Scientist: A tyrosine on one of the target's strands touches both the binder's helix and its tail. It belongs to a Mycoplasmatota protein containing a ribosome maturation factor RimP N-terminal domain, and the binder is a 64-residue minibinder.

The target sequence is: MNWENLLKKEFGEIILETKKINENGMIILDVKINSHDSKIVEKYTYLINNFIDRKVNTNLDFDYLSVSSAGLKIDYKIDELDKLINEYVEIYLNKSLNKKDLFIGQLLQNEENSILLKWNDKGQFKKQVITKDLISKIKKHIKI

The starting design is: GLIPVDGAVEARSEKEARKKMLKLVEKKEKEEPGNYIFNFIVIIHKDKKGKDPELINDHTIYKR

Predicted starting complex, target first:
């Protein structure tokens, strides 16, 4: 049964990916949805399960339904910086720059050998150029 | 109706996390049979020490 076509037809673009996974003989219908909200993930699990019950009354080709959020990616590589333009980031340095080894701010530009970061220095916004060879770690900055 | 159960798993990959989730599902069904829907918080870590999370998402699992 082509579950991806059925689910995308019924639920639309919230369905990002549907696949079957064989985990030691247990067949899982794995559905990833476009949400970061656990209540939405649970809601869609009920909706999808009810849809399956209405469409198929016998002979299901899977044992488990798994519905998951599109996760929150936190750790990024240098070659992924284009994905973070205008996002708030944490830039960890392998050597201090201006007595700092961590800058938290908005990524304004991603150049071939450097980035431009807008950061808040004690209430005053500043722009900092950071060469990529100084960068040891990149994280998306997530406010709780 | 379905009986909600909350859980959490930490792993180094989605495959490892899935194995842990299924093991918890099977354990609950064995100890107290029922019609459960499991809501997991899944944390994927880049290294073995588990102090540097790479991905956080939610998984809801239902045994058909």
């Amino acid at each position: 049964m082509n579950w991806e076509n059925l689910l995308k037809k019924e639920f639309g673009e919230i369905i990002l990916e549907t696949k079957k996974i064989n985990e030691n003989g247990m067949i899982i219908l794995d559905v990833k949805i476009n949400s970061h909200d656990s209540k939405i993930v649970e809601k869609y699990t009920y909706l999808i399960n009810n849809f399956i019950d209405r469409k198929v009354n016998t002979n299901l080709d899977f044992d488990y339904l798994s519905v998951s959020s599109a996760g929150l990616k936190i750790d990024y590589k240098i070659d992924e910086l284009d994905k973070l333009i205008n996002e708030y980031v944490e830039i960890y340095l392998n050597k201090s720059l201006n007595k700092k080894d961590l800058f938290i701010g908005q990524l304004l530009q991603n150049e071939e050998n450097s980035i431009l970061l807008k950061w808040n220095d004690k209430g005053q916004f500043k722009k900092q150029v950071i060469t990529k060879d100084l960068i040891s770690k990149i994280k998306k900055h997530i406010k709780i | 109706g379905l009986i909600p159960v909350d859980g959490a798993v930490e792993a180094r990959s989605e495959k490892e996390a899935r194995k842990k989730m299924l093991k918890l599902v099977e354990k609950k069904e064995k100890e107290e049979p029922g019609n459960y829907i499991f809501n997991f918080i899944v944390i994927i870590h880049k290294d073995k020490k588990g102090k540097d999370p790479e991905l956080i998402n939610d998984h809801t699992i239902y045994k058909r």

How do they fit together?

Colleague: The binder's third strand pairs with the target's backbone from Leu65 to Ile74, while its helix rests on target Glu23, Met26, Ile28 and Tyr64. All structures and outcomes here are in silico predictions, with binding judged by a model's interface score rather than measured.

Scientist: What does R64K do at the binder's tail?

Colleague: It is predicted to boost binding and becomes the current lead. Lysine keeps arginine's salt bridge to target Asp53 and hydrogen bond to Asn49, but leaves Ile52. Binder Thr60 gains hydrogen bonds, so the strand may sit better.

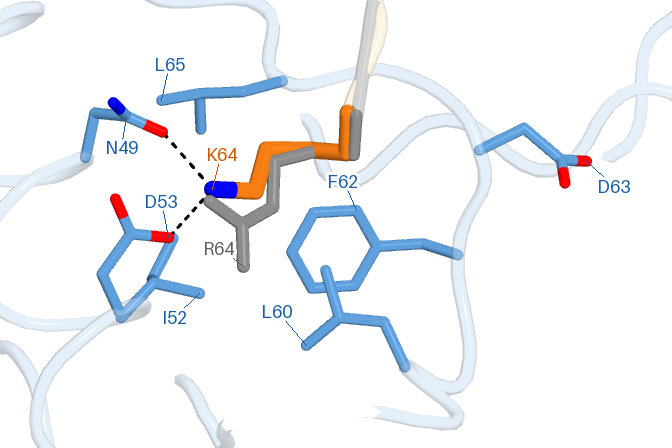
R64K near target Asn49 and Asp53, with the old side chain gray, the new one orange and target residues blue. Dashes in these pictures mark polar contacts in a single prediction; only those that persist from model to model count as bonds in the text.

Scientist: And D58L, in the third strand?

Colleague: It is level by the score, so the current lead stays. Leucine adds packing against target His36 and Val41, but binder Asn57 loses a hydrogen bond to Ser69, perhaps offsetting that.

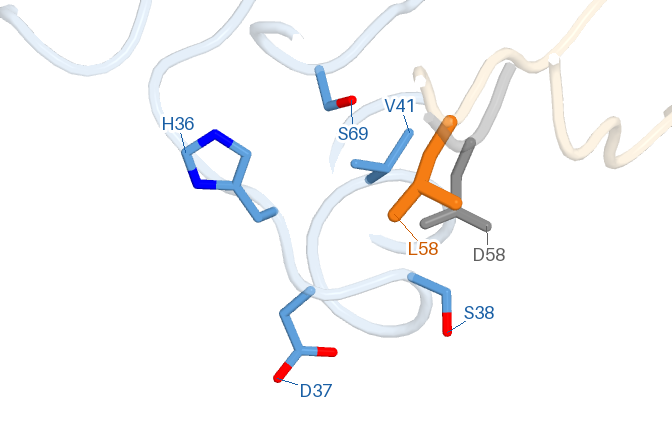
D58L near target His36, Ser38 and Val41.

Scientist: What about K19N/Y62W/K64R, spanning helix, strand and tail?

Colleague: That design is inferior by the score. Binder Asn19 adds hydrogen bonds to target Glu23 and Asn24, and Trp62 reaches Tyr46, yet binder Thr60 loses a bond to Ser66. Restoring arginine may contribute, since lysine fared better there.

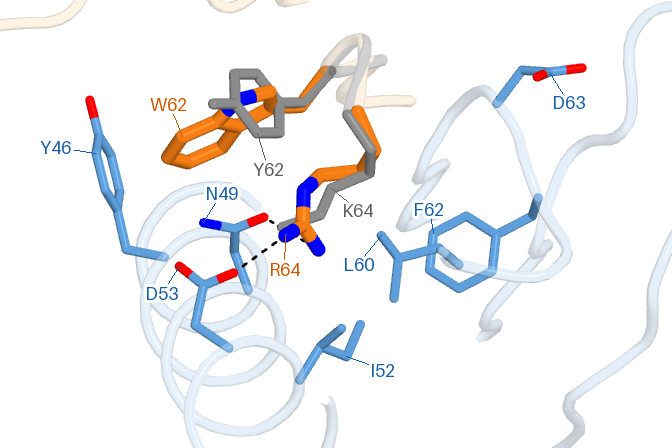
K64R and Y62W near target Tyr46, Asn49 and Asp53.

Scientist: How does K51Y/P53S/N57F fare, in the third strand and the loop before it?

Colleague: It is a predicted gain and becomes the current lead. Binder Tyr51 only grazes target Asp75. Ser53, which has the backbone NH that proline lacks, pairs with target Ile74 and hydrogen-bonds to Asp75, while Phe57 packs against Ser38 and pairs with Ser69.

The strand slips by one residue, so binder Leu55 now pairs with target Leu72, and Lys63 takes over the salt bridge to Asp53. Better pairing may explain the gain, though no substitution is isolated.

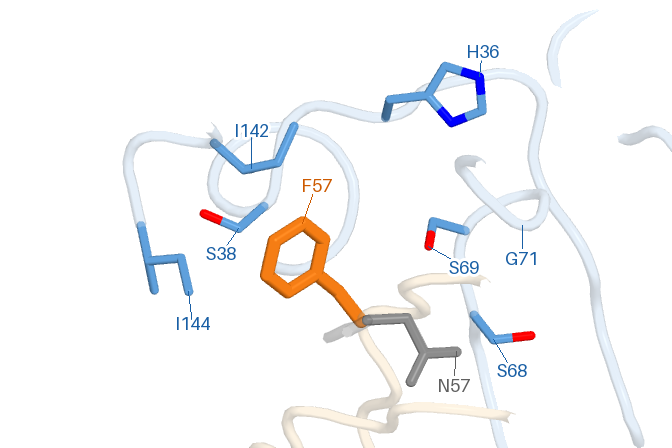
N57F near target His36, Ser38 and Ser69.

Scientist: What happens with E26D/I37R/L55Y, in the helix and the second and third strands?

Colleague: It is computed to be unfavorable. The shorter binder Asp26 leaves target Met26, and Arg37 gives up isoleucine's packing against Thr45 and Tyr46. Tyr55 loses the backbone pairing with Leu72, and the binder shifts.

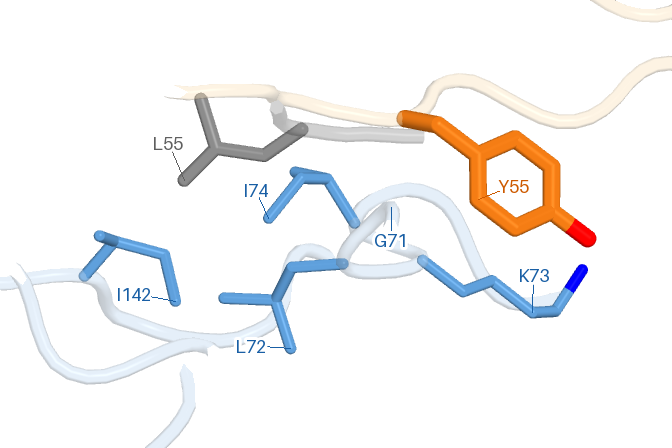
L55Y near target Gly71, Leu72 and Lys73.

Scientist: And I37F/I43L/K63Y, in the second strand and tail?

Colleague: Predicted binding is about unchanged. Binder Phe37 retains target Thr45 and Tyr46, and Leu43 loses only a glancing touch on Ile74. Tyr63 drops the salt bridge to Asp53 but keeps the Asn49 hydrogen bond and packs more widely, which may compensate.

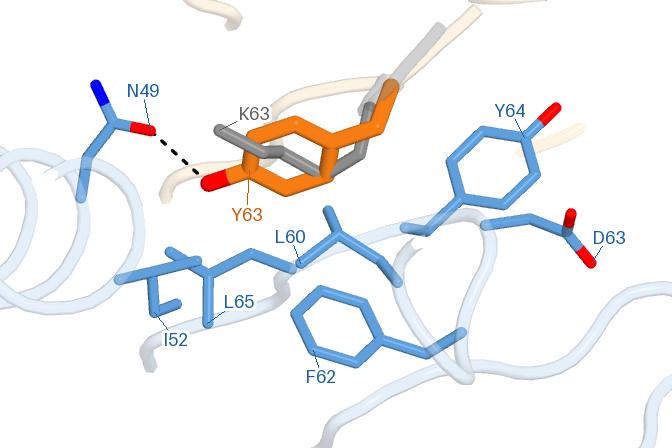
K63Y near target Asn49, Leu60 and Phe62.

Scientist: What if the third strand and tail carry E54D/I56E/K63E?

Colleague: The predicted loss is large. Binder Glu63 gives up target Asn49, Asp53, Leu60 and Phe62, plausibly repelled by the nearby acids. Asp54 loosens from Gly71 and Leu72, while Glu56 pairs with Leu72, suggesting a slipped strand.

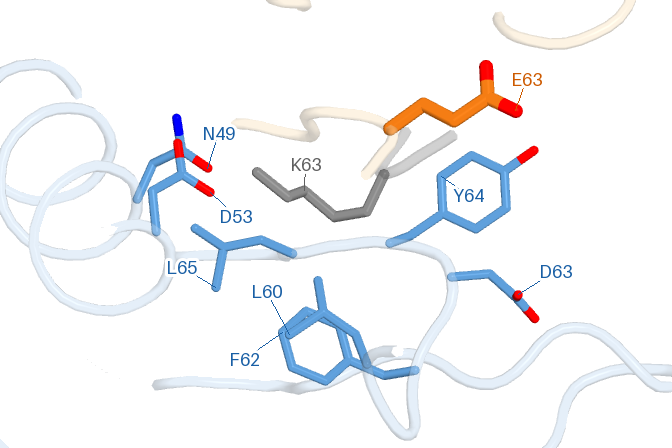
K63E near target Asn49, Asp53 and Asp63.

Scientist: And Y62D alone, at that strand's end?

Colleague: It is computed to be neutral. Aspartate lies against target Tyr64 as tyrosine did, so the ring seems dispensable.

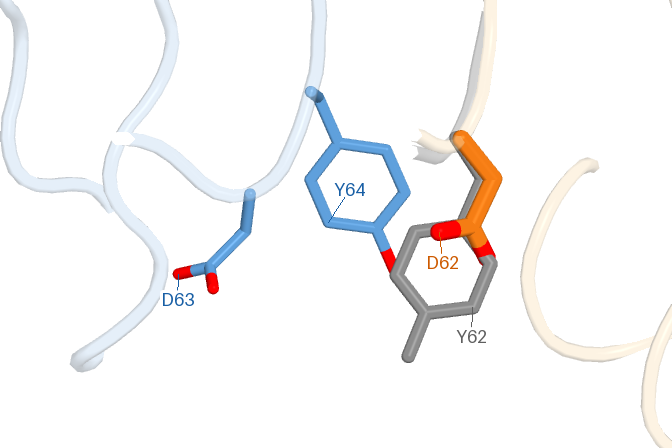
Y62D near target Asp63 and Tyr64.

Scientist: What about L22I/G50N/E54L, in the helix, loop and third strand?

Colleague: The design ties by the score. Binder Ile22 keeps the hydrophobic contacts with target Met26, Ile28 and Tyr64, Asn50 has no steady partner, and Leu54 trades Leu72 for Lys73. Binder Lys19 loses its salt bridge to Glu23 as Arg18 gains one to Asp30.

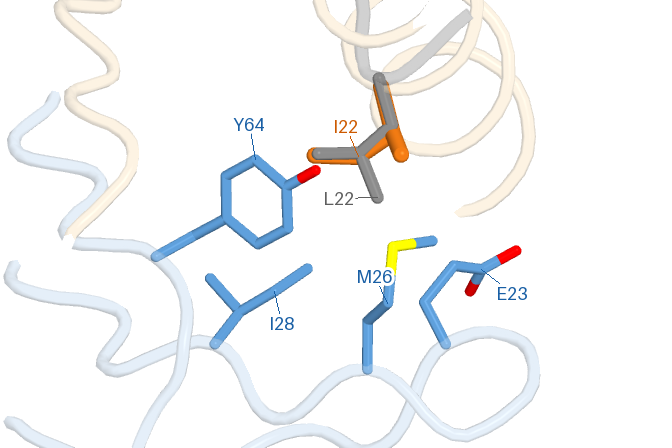
L22I near target Met26, Ile28 and Tyr64.

Scientist: How does K15E/S53K/F57D do, across helix and third strand?

Colleague: It is predicted to diminish binding sharply. Binder Lys53 and Asp57 lose their backbone bonds to target Ile74 and Ser69, and the binder moves. Both helix salt bridges to Glu23 also go, as might be expected when an acid replaces Lys15.

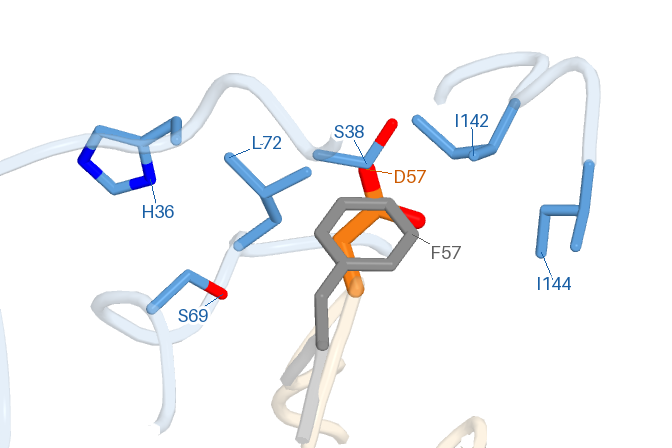
F57D near target Ser38, Ser69 and Leu72.

Scientist: And K15Y/E54K/I56V, in the same two elements?

Colleague: That is far inferior by the score. Binder Tyr15 only brushes target Glu23, and Lys54 moves from Gly71 and Leu72 to Ile74. Val56 pairs with Leu72, which again suggests a changed strand register.

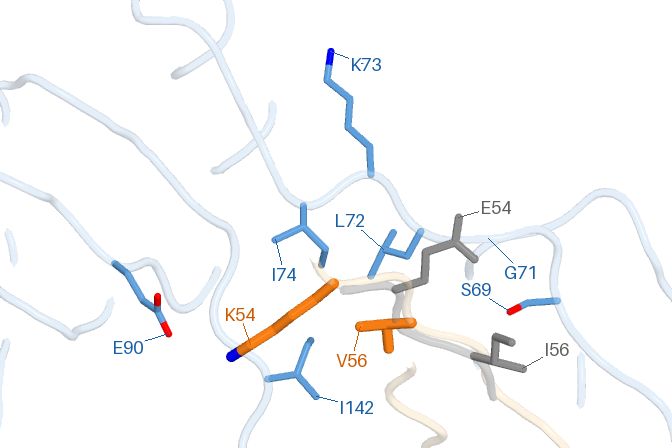
I56V and E54K near target Leu72, Ile74 and Ile142.

Scientist: What of K15N/Y51R/T60W, in the helix, loop and third strand?

Colleague: No real change is predicted. Binder Arg51 grazes target Asp75 as before, and Trp60 reaches Ile28, Tyr64 and Ser66, where threonine made little contact. Both salt bridges to Glu23 vanish with Asn15 present, so either they matter little or the new packing compensates.

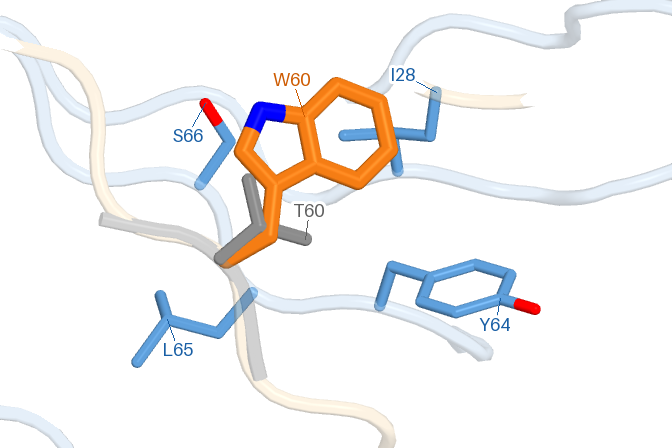
T60W near target Ile28, Tyr64 and Ser66.

Scientist: And L2Y/S53L/L55F, at the N-terminus and in the third strand?

Colleague: It is computed to be strongly unfavorable. Binder Tyr2 trades packing on target Tyr46 for a hydrogen bond to Asn49. Leu53 and Phe55 lose their pairing with Ile74 and Leu72, and the binder shifts. Bulkier side chains may not fit this register.

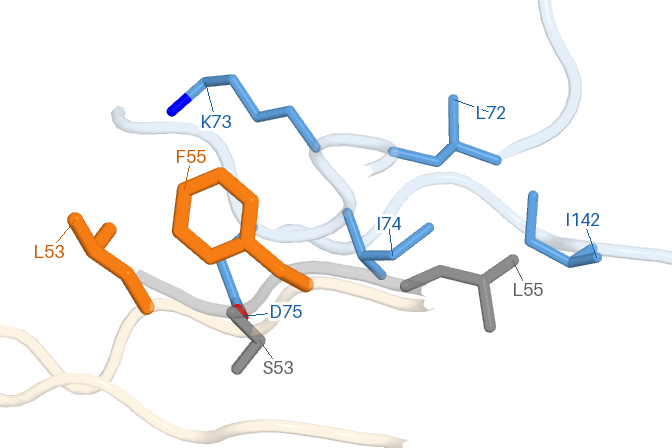
L55F and S53L near target Leu72, Ile74 and Asp75.

Scientist: What does F57N/H59S/Y62K do, all in the third strand?

Colleague: It is superior by the score and becomes the current lead. Binder Asn57 keeps the Ser69 pairing and adds a hydrogen bond to target His36's backbone. Ser59 sheds histidine's contacts with Val41 and Glu42 but holds Thr45 and Val67, and Lys62 stays on Tyr64. Binder Asn39 regains a hydrogen bond to Glu42, perhaps because serine leaves room. The credit cannot be divided.

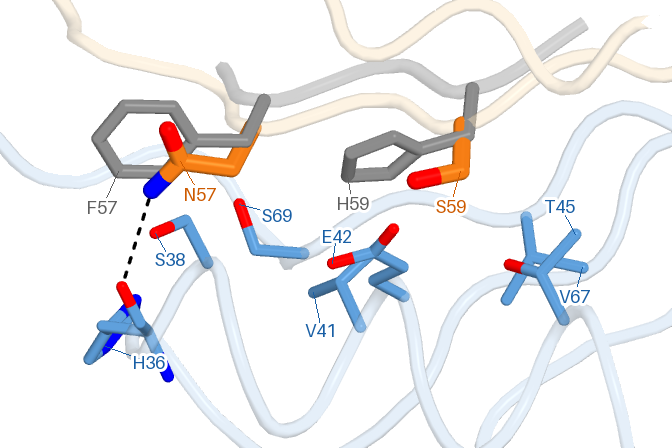
F57N and H59S near target His36, Glu42 and Thr45.

Scientist: And N39Q, in the second strand?

Colleague: It is level by the score. The longer amide makes the same hydrogen bond to target Glu42.

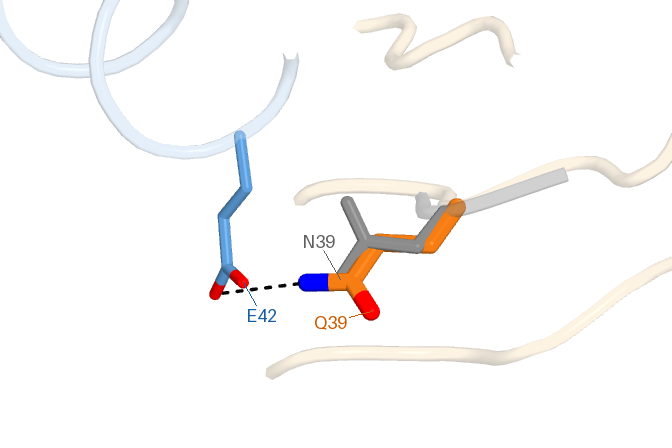
N39Q beside target Glu42.

Scientist: What about R18K/E54T/N57I, in the helix and third strand?

Colleague: Predicted binding holds steady. Binder Lys18 leaves target Ile21 and forms a salt bridge with Asp30, but approaches the like-charged Lys32. Thr54 keeps Gly71 and Leu72. Ile57 swaps the His36 hydrogen bond for packing against Val41, preserving the Ser69 pairing.

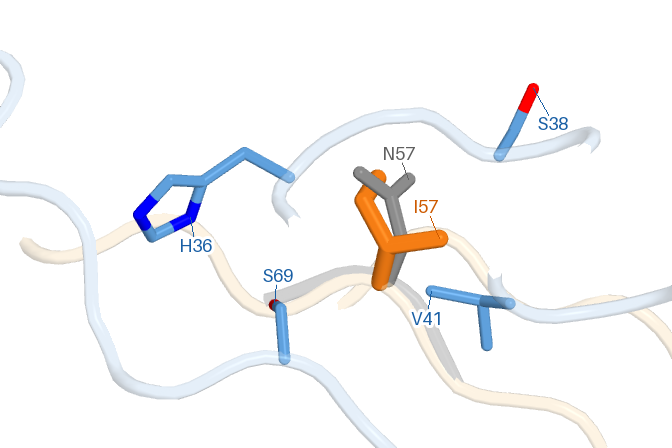
N57I near target His36, Val41 and Ser69.

Scientist: How does A8V/K49I/S53E fare, in the first strand, loop and third strand?

Colleague: It brings a large predicted loss. Binder Val8 leaves target Ile144, and Ile49 loses a backbone hydrogen bond to Lys137. Glu53 forms a salt bridge with Lys139 but no longer pairs with Ile74, apparently a poor exchange.

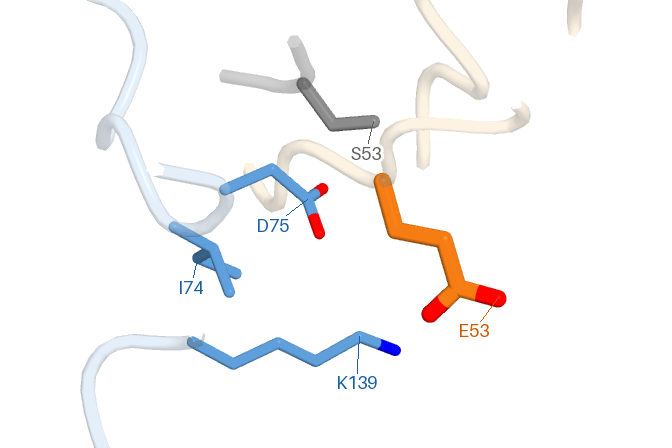
S53E near target Ile74, Asp75 and Lys139.

Scientist: And S59Q, midway along the third strand?

Colleague: It is computed to be neutral. Glutamine hydrogen-bonds to target Thr45 and reaches Glu42, but binder Asn39 loses its own bond to Glu42, so the effects may cancel.

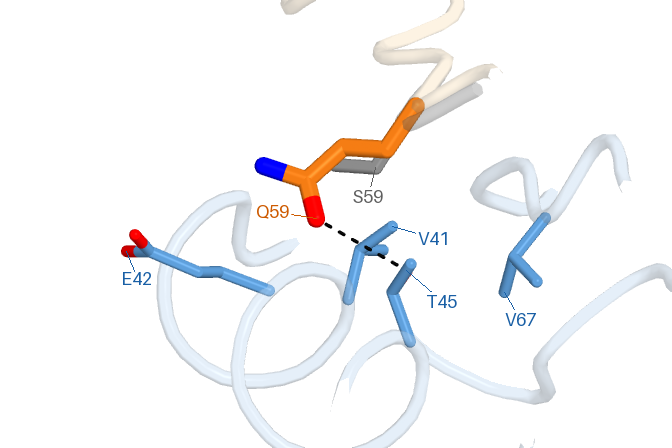
S59Q near target Glu42 and Thr45.

Scientist: What happens with A8W/E54V/L55Q, in the first and third strands?

Colleague: It is predicted to diminish binding. Binder Trp8 adds target Ile142, Val54 loses Gly71, and Gln55 keeps the Leu72 pairing. Binder Lys49 and Ser53 lose hydrogen bonds to Lys137 and Lys139. A polar amide between target Ile74 and Ile142 may be costly, but the contacts do not settle the cause.

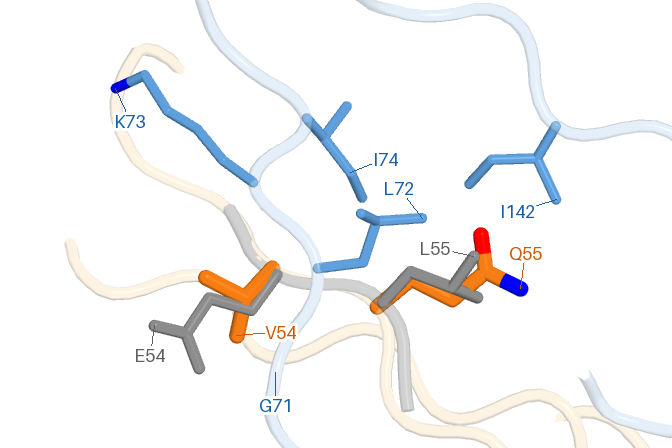
L55Q and E54V near target Leu72, Ile74 and Ile142.

Scientist: Which design comes out best overall?

Colleague: The one carrying R64K/K51Y/P53S/H59S/Y62K, with position 57 back to asparagine. It is far superior to the start by the score, and its interface is predicted with confidence.

Its sequence is: GLIPVDGAVEARSEKEARKKMLKLVEKKEKEEPGNYIFNFIVIIHKDKKGYDSELINDSTIKKK

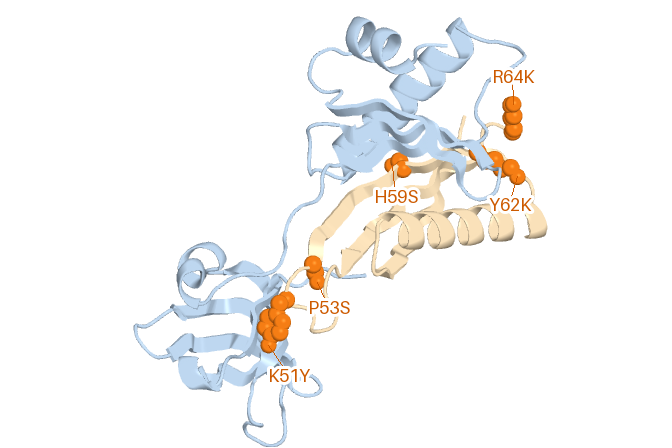
The final complex, with the target pale blue, the binder pale orange and side chains that differ from the start as orange spheres.

Scientist: So what does this target want from a binder?

Colleague: The predictions favor a strand held in register, with binder positions 53, 55, 57, 59, 61 and 63 pairing with target Ile74, Leu72, Ser69, Val67, Leu65 and Asp63. They favor a small serine at 53 and leucine at 55. Position 57 accepts asparagine, phenylalanine or isoleucine, and 59 accepts serine or glutamine. Position 63 suits lysine or tyrosine, which hydrogen-bond to target Asn49 while packing against Leu60 and Phe62, and 64 prefers lysine to arginine in the starting register.

Around the strand, they favor an aliphatic residue at binder 22 for target Met26, Ile28 and Tyr64, a hydrophobic one at 37 for Thr45 and Tyr46, and an amide at 39 for Glu42. Binder position 62 is permissive.

The predictions caution against larger residues at binder 53, aromatic or polar ones at 55, acids at 57 or 63, and changes around 54 and 56 that slip the strand. Each warning comes from combined substitutions, so the individual blame is uncertain.